Mutating a minibinder against 6-carboxy-5,6,7,8-tetrahydropterin synthase

The target is bacterial 6-carboxy-5,6,7,8-tetrahydropterin synthase.

Target sequence: MYEVSVQMTFSAAHRLRGYQGRCENLHGHNYRVEVVAAAEKLDDCGLAVDFGVLKQLLGQVLDRFDHADLNELEEFARVNPSAENIARVIFEGLAAVWPLERARLASVSVWESEASRATYHE

Starting binder sequence: GYEEQVEGLFERWSRNLNAGRNEAADEAFAEAMRLAQRLKRRLRSGLASDREVREINEAMGAFDRRFEDYQRRSGAENARRGFHR

Predicted starting complex, target first:
Amino acid sequence: MYEVSVQMTFSAAHRLRGYQGRCENLHGHNYRVEVVAAAEKLDDCGLAVDFGVLKQLLGQVLDRFDHADLNELEEFARVNPSAENIARVIFEGLAAVWPLERARLASVSVWESEASRATYHE
Amino acid sequence: GYEEQVEGLFERWSRNLNAGRNEAADEAFAEAMRLAQRLKRRLRSGLASDREVREINEAMGAFDRRFEDYQRRSGAENARRGFHR
Repeated sequence: MYEVSVQMTFSAAHRLRGYQGRCENLHGHNYRVEVVAAAEKLDDCGLAVDFGVLKQLLGQVLDRFDHADLNELEEFARVNPSAENIARVIFEGLAAVWPLERARLASVSVWESEASRATYHE
Repeated sequence: GYEEQVEGLFERWSRNLNAGRNEAADEAFAEAMRLAQRLKRRLRSGLASDREVREINEAMGAFDRRFEDYQRRSGAENARRGFHR
């Protein structure tokens, strides 16, 4: 079993509706995102997944989040854009366009800060 | 232009943060985010002239530099107050 991962960042703003009531001011983070793909076999070049391909897939999903107010995105109309929900939404976005037959989408992790990460997997 | 608008909003954010006017600082930041979002939509529309595209790209570069400063200063303030979301 092999795991291959890539990371990208995006800058966005969010607020958590109802969180402490008084703290619903919009604020921003540089989010770091990691996608992990898993494969049982390597291809003829010895690759489980091409890093460039995986990064392109992640970049396609992240493009609409970058420089956005996440609360204005449809995916967050009825759920807060917490790191947990952001990880799940990115995972689901990747799953919807996932073209790789020999690798599966294993997990998505989102850091709100250097020390705070949320991970979603199925 | 667009770059001056970005710089002005972050300077307003900084002045209000330094003065302890946190709500006004948050409002200035929110305006900067809305401006960046509008500029990105303008680029994606394909309707901007080459000159406007250059102006937007310069403004987004300024935004990214200022956002890093925002993260450093807002992150330090949040840590002192125990905020983490």

All structures and binding outcomes described here are computed predictions, not measurements.

The first trial makes the mutation M33→I in the binder's second helix, and the predicted verdict is essentially unchanged binding. Methionine lies against the target's A12, A13 and H67. Isoleucine keeps A13 and trades the others for A68 and D69, while binder D26 lets go of target N25. One set of contacts seems as good as the other, and the starting sequence remains the working design.

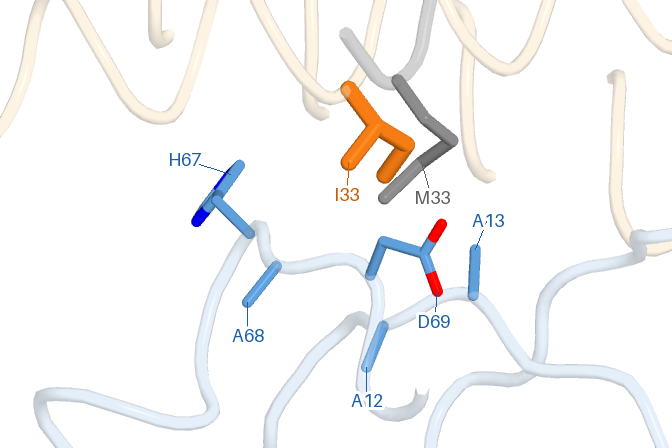
M33→I, with the old side chain in gray, the new one in orange and target residues A12, A13, H67, A68 and D69 in blue. These views use one predicted model apiece and draw its polar contacts as dashes; the discussion ignores those that don't recur across predictions.

A turn along the helix, the Q37→K variant is predicted to bind about as strongly as the working design. Glutamine only grazes the target's H67, D69 and E72, whereas lysine forms a salt bridge with E72. Such pairs often barely repay the cost of shedding water, which may apply here. Q37 stays.

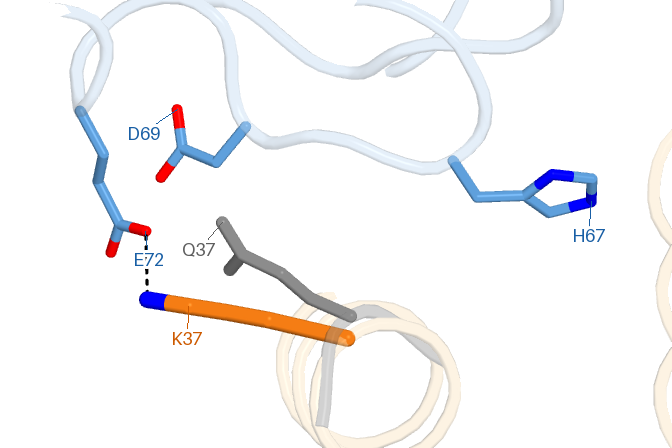
Q37→K beside target H67, D69 and E72.

Should M33→V be adopted, the target is expected to be held about equally tightly. Like isoleucine, valine meets target A13, A68 and D69, suggesting that this position accepts hydrophobic side chains of several shapes. Methionine is kept.

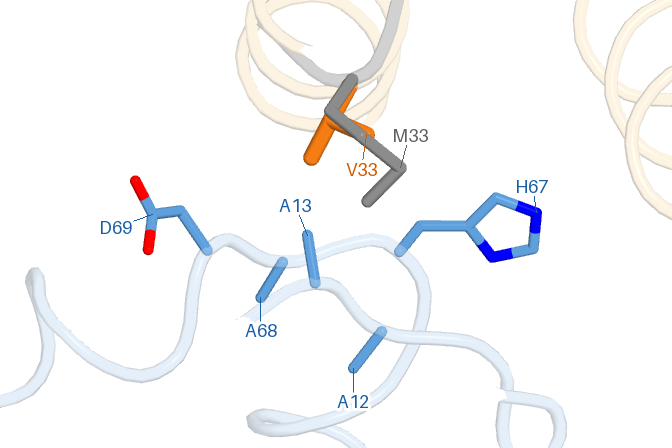
M33→V with target A12, A13, H67, A68 and D69.

Calculations indicate that R44→K, farther along the second helix, favors complex formation. Arginine makes a salt bridge with target D63 and a hydrogen bond to its backbone, and lysine keeps only the salt bridge. Elsewhere, binder F83 gains a contact with target Q20 and binder K40 loses one with target H67. The charge pairing survives, but the contacts do not clearly explain the gain. K44 enters the working design.

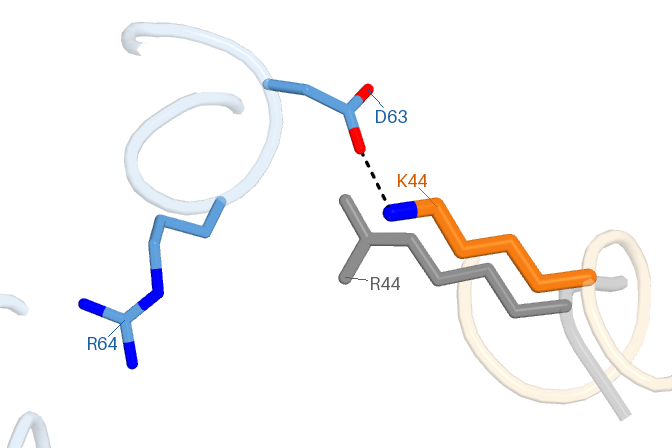
R44→K near target D63 and R64.

The R85→F variant, altered at the binder's C-terminus, is predicted to bind far worse. Arginine rests against target L16 and Y19, forms salt bridges with E84 and E112, and hydrogen-bonds through its backbone to H14 and H27. Phenylalanine finds no lasting contact, and the binder shifts on the target. A nonpolar ring is probably a poor match for this acidic site, and R85 stays.

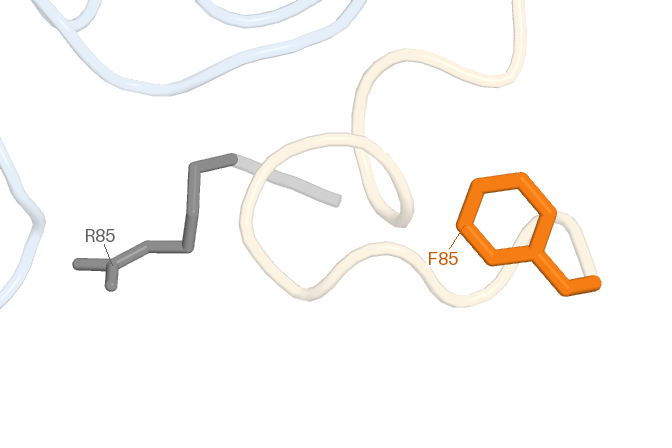
R85→F, with the old binder laid onto the new pose and no target residue close enough to draw.

Modeling suggests that with F67→E, in the third helix, the binder loses a great deal of affinity. Phenylalanine covers the target's S11, G28, H29 and N30. With glutamate the binder cannot be placed reliably, so its new contacts are unknown, but putting a charge where a ring was packed is a plausible cause. The mutation is dropped.

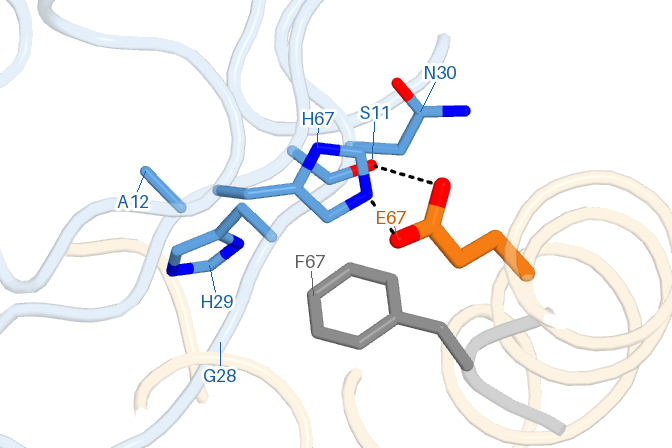
F67→E with target S11, A12, G28, H29, N30 and H67.

The computed verdict on R85→L is greatly reduced binding. Leucine merely brushes target H29 and E112, arginine's salt bridges are gone, and binder G82 and F83 lose hold of target Q20. Again a hydrophobic side chain seems unable to settle the tail, so arginine remains.

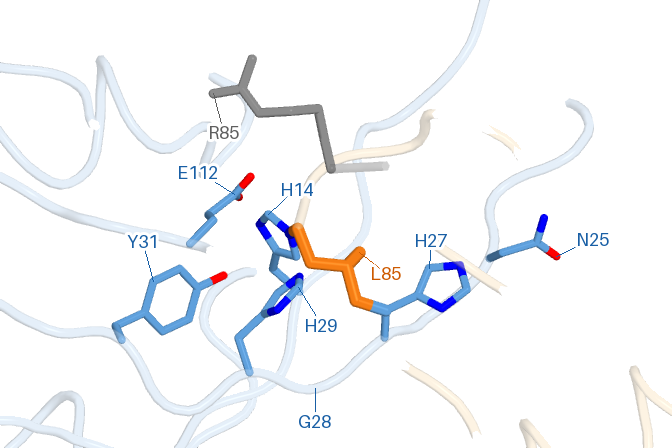
R85→L, with the old binder laid onto the new pose, near target residues including H14, H27, H29 and E112.

In the next trial, the F67→L variant is predicted to bind much less strongly than the working design. Leucine reaches the same target residues as phenylalanine, S11, G28, H29 and N30, so the contact partners alone do not explain the drop. A broad, flat ring may cover them more fully than a smaller, branched side chain. F67 is retained.

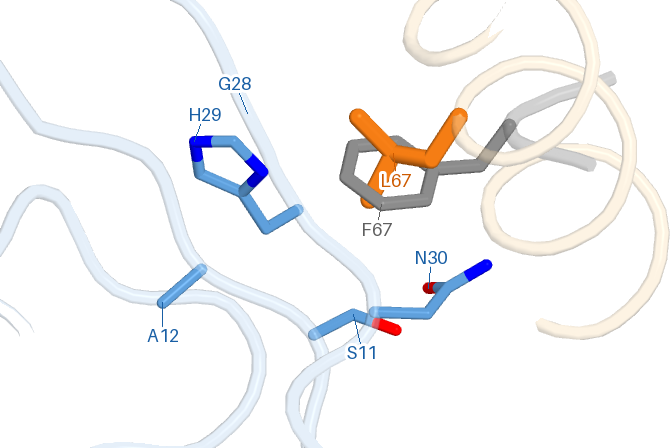
F67→L against target S11, A12, G28, H29 and N30.

Should Y70→F be adopted in the third helix, the target is expected to be held more tightly. Tyrosine touches target G28 and hydrogen-bonds to its backbone. Without the hydroxyl, the ring lies across A13, L26, H27 and G28. Binder D26 also gains a salt bridge with target R15, while binder F29 leaves target H27 and G28. The new arrangement apparently outweighs the lost hydrogen bond, and F70 is carried forward.

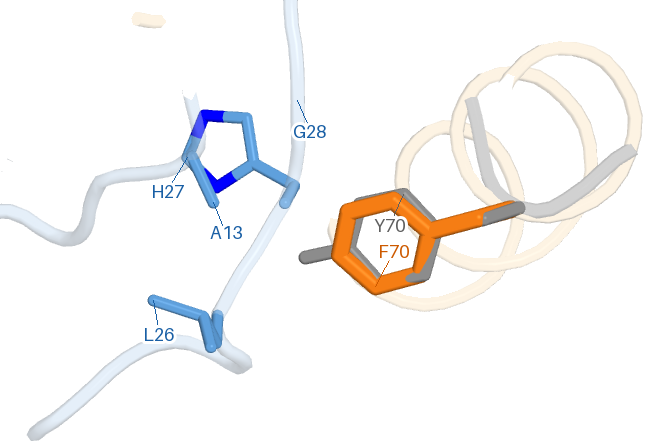
Y70→F, with the old binder laid onto the new pose, beside target A13, L26, H27 and G28.

Next door, calculations indicate that Q71→V favors the complex. Valine keeps glutamine's packing against target G28 and H29 but cannot make its hydrogen bond to N30. Binder E68 now bonds to N30 instead, and binder S74 to the backbone of target G28. The shorter side chain may let these neighbors approach. V71 joins the working design.

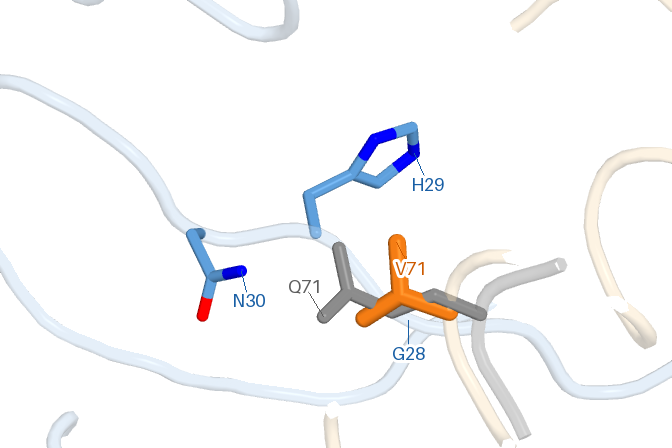
Q71→V with target G28, H29 and N30.

The G61→R variant probably binds about equally well, according to the prediction. Neither glycine nor arginine makes a persistent target contact from this part of the third helix, which would explain why so large a chemical change matters so little. G61 stays.

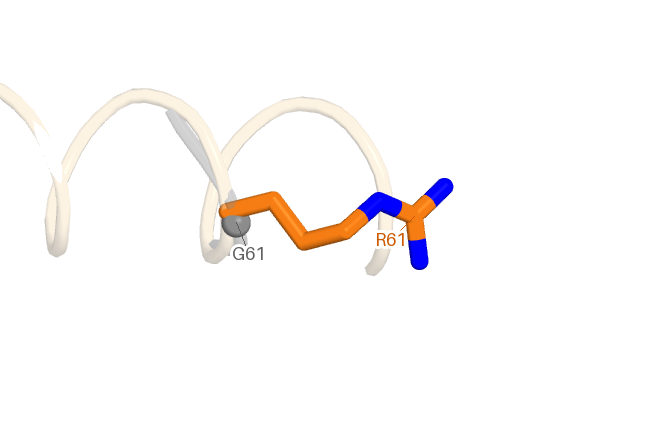
G61→R, with no target residue near enough to be drawn.

Modeling suggests that with N22→F, in the second helix, the binder retains its affinity. Both side chains lean on target N25, and the larger ring finds no additional partner. The working design keeps asparagine.

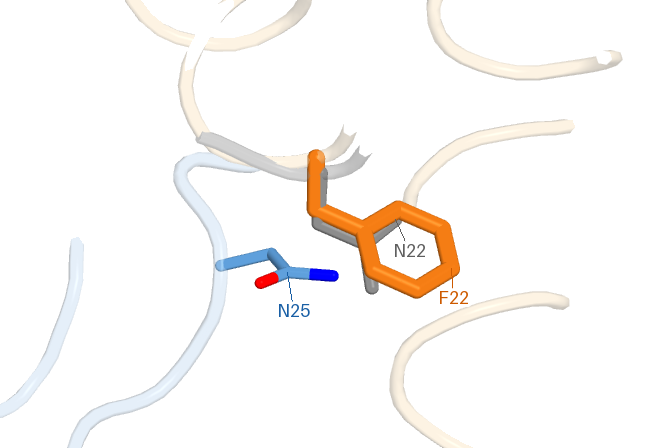
N22→F next to target N25.

For K40→Y, in the same helix, the predicted verdict is sharply reduced binding. Lysine hydrogen-bonds to the backbone of target D63 and D66, forms a salt bridge with D66 and lies along H67. Tyrosine only skims D63 and D66. This cluster of acids and backbone oxygens appears to suit a flexible, positively charged donor, so K40 stays.

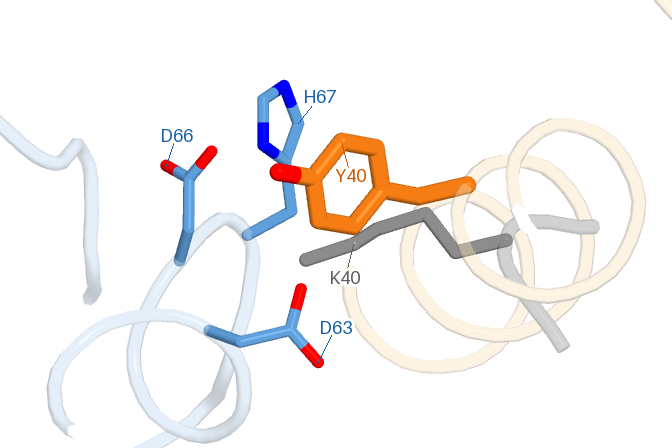
K40→Y with target D63, D66 and H67.

F67→L is tried again, now alongside F70 and V71, and the variant is computed to bind far less strongly than the working design. Phenylalanine here contacts target S11, A12, G28 and H29, while leucine reaches only S11 and H67. Binder A36 and Q37 also lose their packing against target H67. The ring seems to matter in both settings, and it is kept.

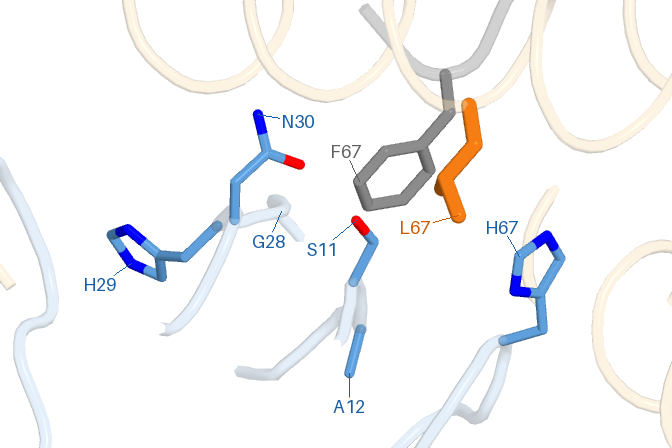
F67→L among target S11, A12, G28, H29, N30 and H67.

Should F29→A be adopted in the second helix, the predicted hold on the target becomes tighter. By now this phenylalanine packs only against target L26, which alanine hardly reaches. Binder N78 gains a hydrogen bond to target E24, although binder K40 loses its salt bridge with target D66. Removing the bulk may let the helices settle now that F70 covers target residues F29 once touched, but the contacts do not establish this. A29 is carried forward.

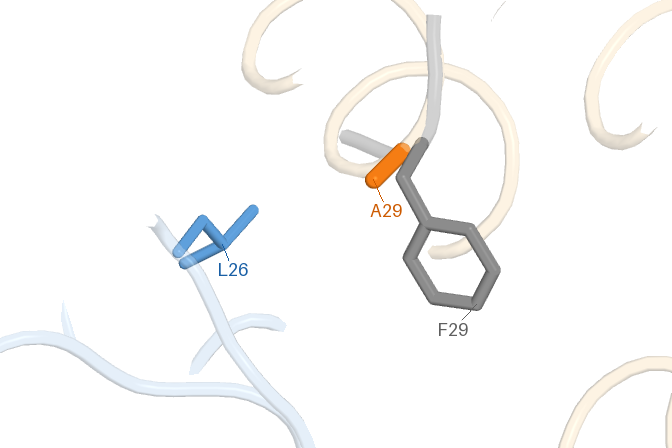
F29→A beside target L26.

Calculations indicate that R85→N is roughly neutral toward complex formation. Asparagine gives up the salt bridges with target E84 and E112 and makes only glancing contact with L16, Y19, E24, H27 and E112. Lost charge alone therefore cannot account for all the results at position 85. The site may tolerate polar residues better than hydrophobic ones, or the mutations adopted since those trials may have made the tail less important. R85 stays.

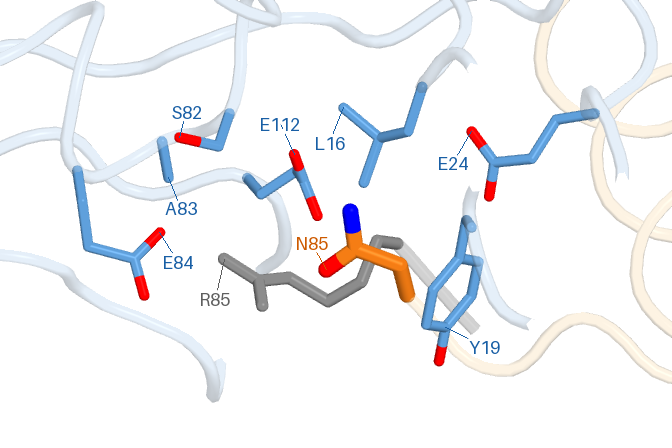
R85→N near target residues including L16, Y19, E24, E84 and E112.

The F70→Y variant, which restores the hydroxyl, is predicted to bind about equally well. Tyrosine now keeps phenylalanine's packing against target A13, H27 and G28 and adds a hydrogen bond to the backbone of L26. The earlier preference for phenylalanine thus seems to depend on its surroundings, which now include V71 and A29. F70 remains.

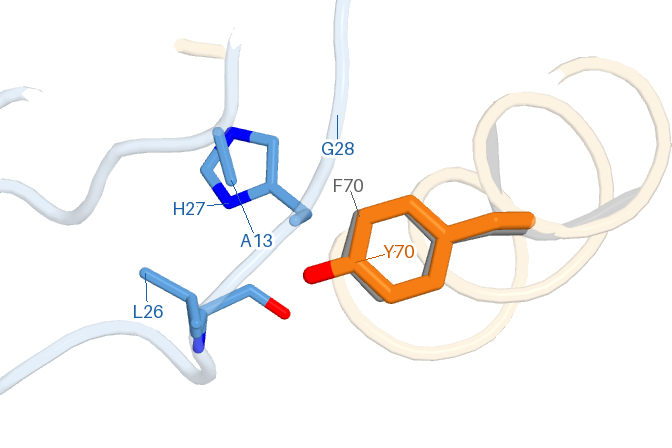
F70→Y with target A13, L26, H27 and G28.

Modeling suggests that with N22→T the binder keeps about the same affinity. Threonine scarcely touches target N25, where asparagine sits more closely, so this contact appears to contribute little. The mutation is not adopted.

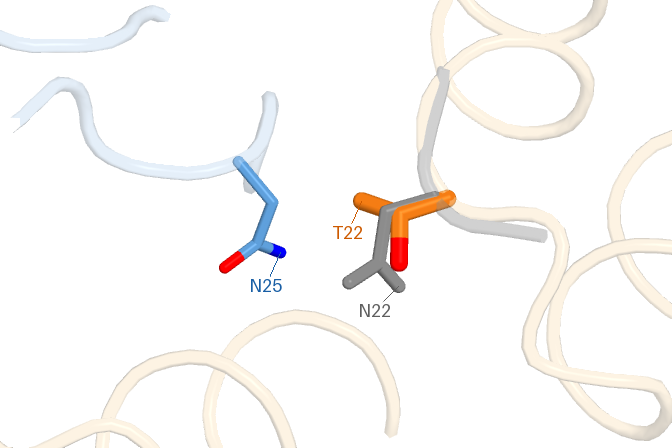
N22→T next to target N25.

The best design overall combines F29→A, R44→K, Y70→F and Q71→V, and is predicted to bind far better than the start.

Final binder sequence: GYEEQVEGLFERWSRNLNAGRNEAADEAAAEAMRLAQRLKRRLKSGLASDREVREINEAMGAFDRRFEDFVRRSGAENARRGFHR

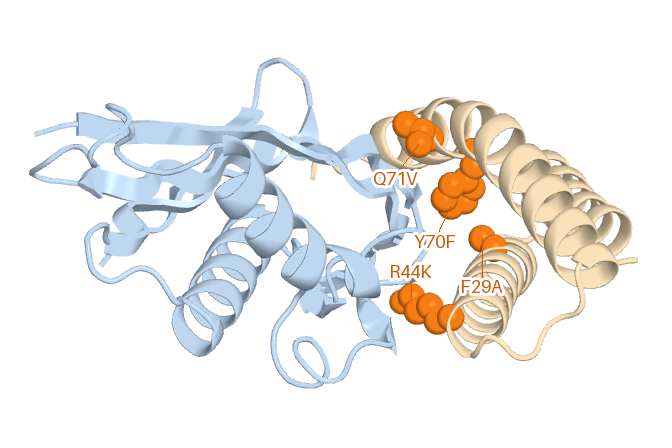
The final complex, with the target in pale blue, the binder in pale orange and the side chains that differ from the start as orange spheres.

Against this target, the predictions favor a binder that lays aromatic rings over the strands carrying S11 to A13 and H27 to H29. Binder position 67 is the demanding one, where phenylalanine does far better than leucine or glutamate. Position 70 takes phenylalanine, or tyrosine in the final setting, accompanied by a compact valine at 71 and a small alanine at 29. Facing the target's acidic D63 and D66, the predictions favor lysines at binder positions 40 and 44, and tyrosine at 40 is one to avoid.

At binder position 85, the predictions favor a polar residue: arginine reaches target E84 and E112, asparagine is tolerated in the final setting, and phenylalanine and leucine are costly where tried. Binder positions 22, 33, 37 and 61 look more forgiving, since none of the substitutions tried there noticeably changes predicted binding.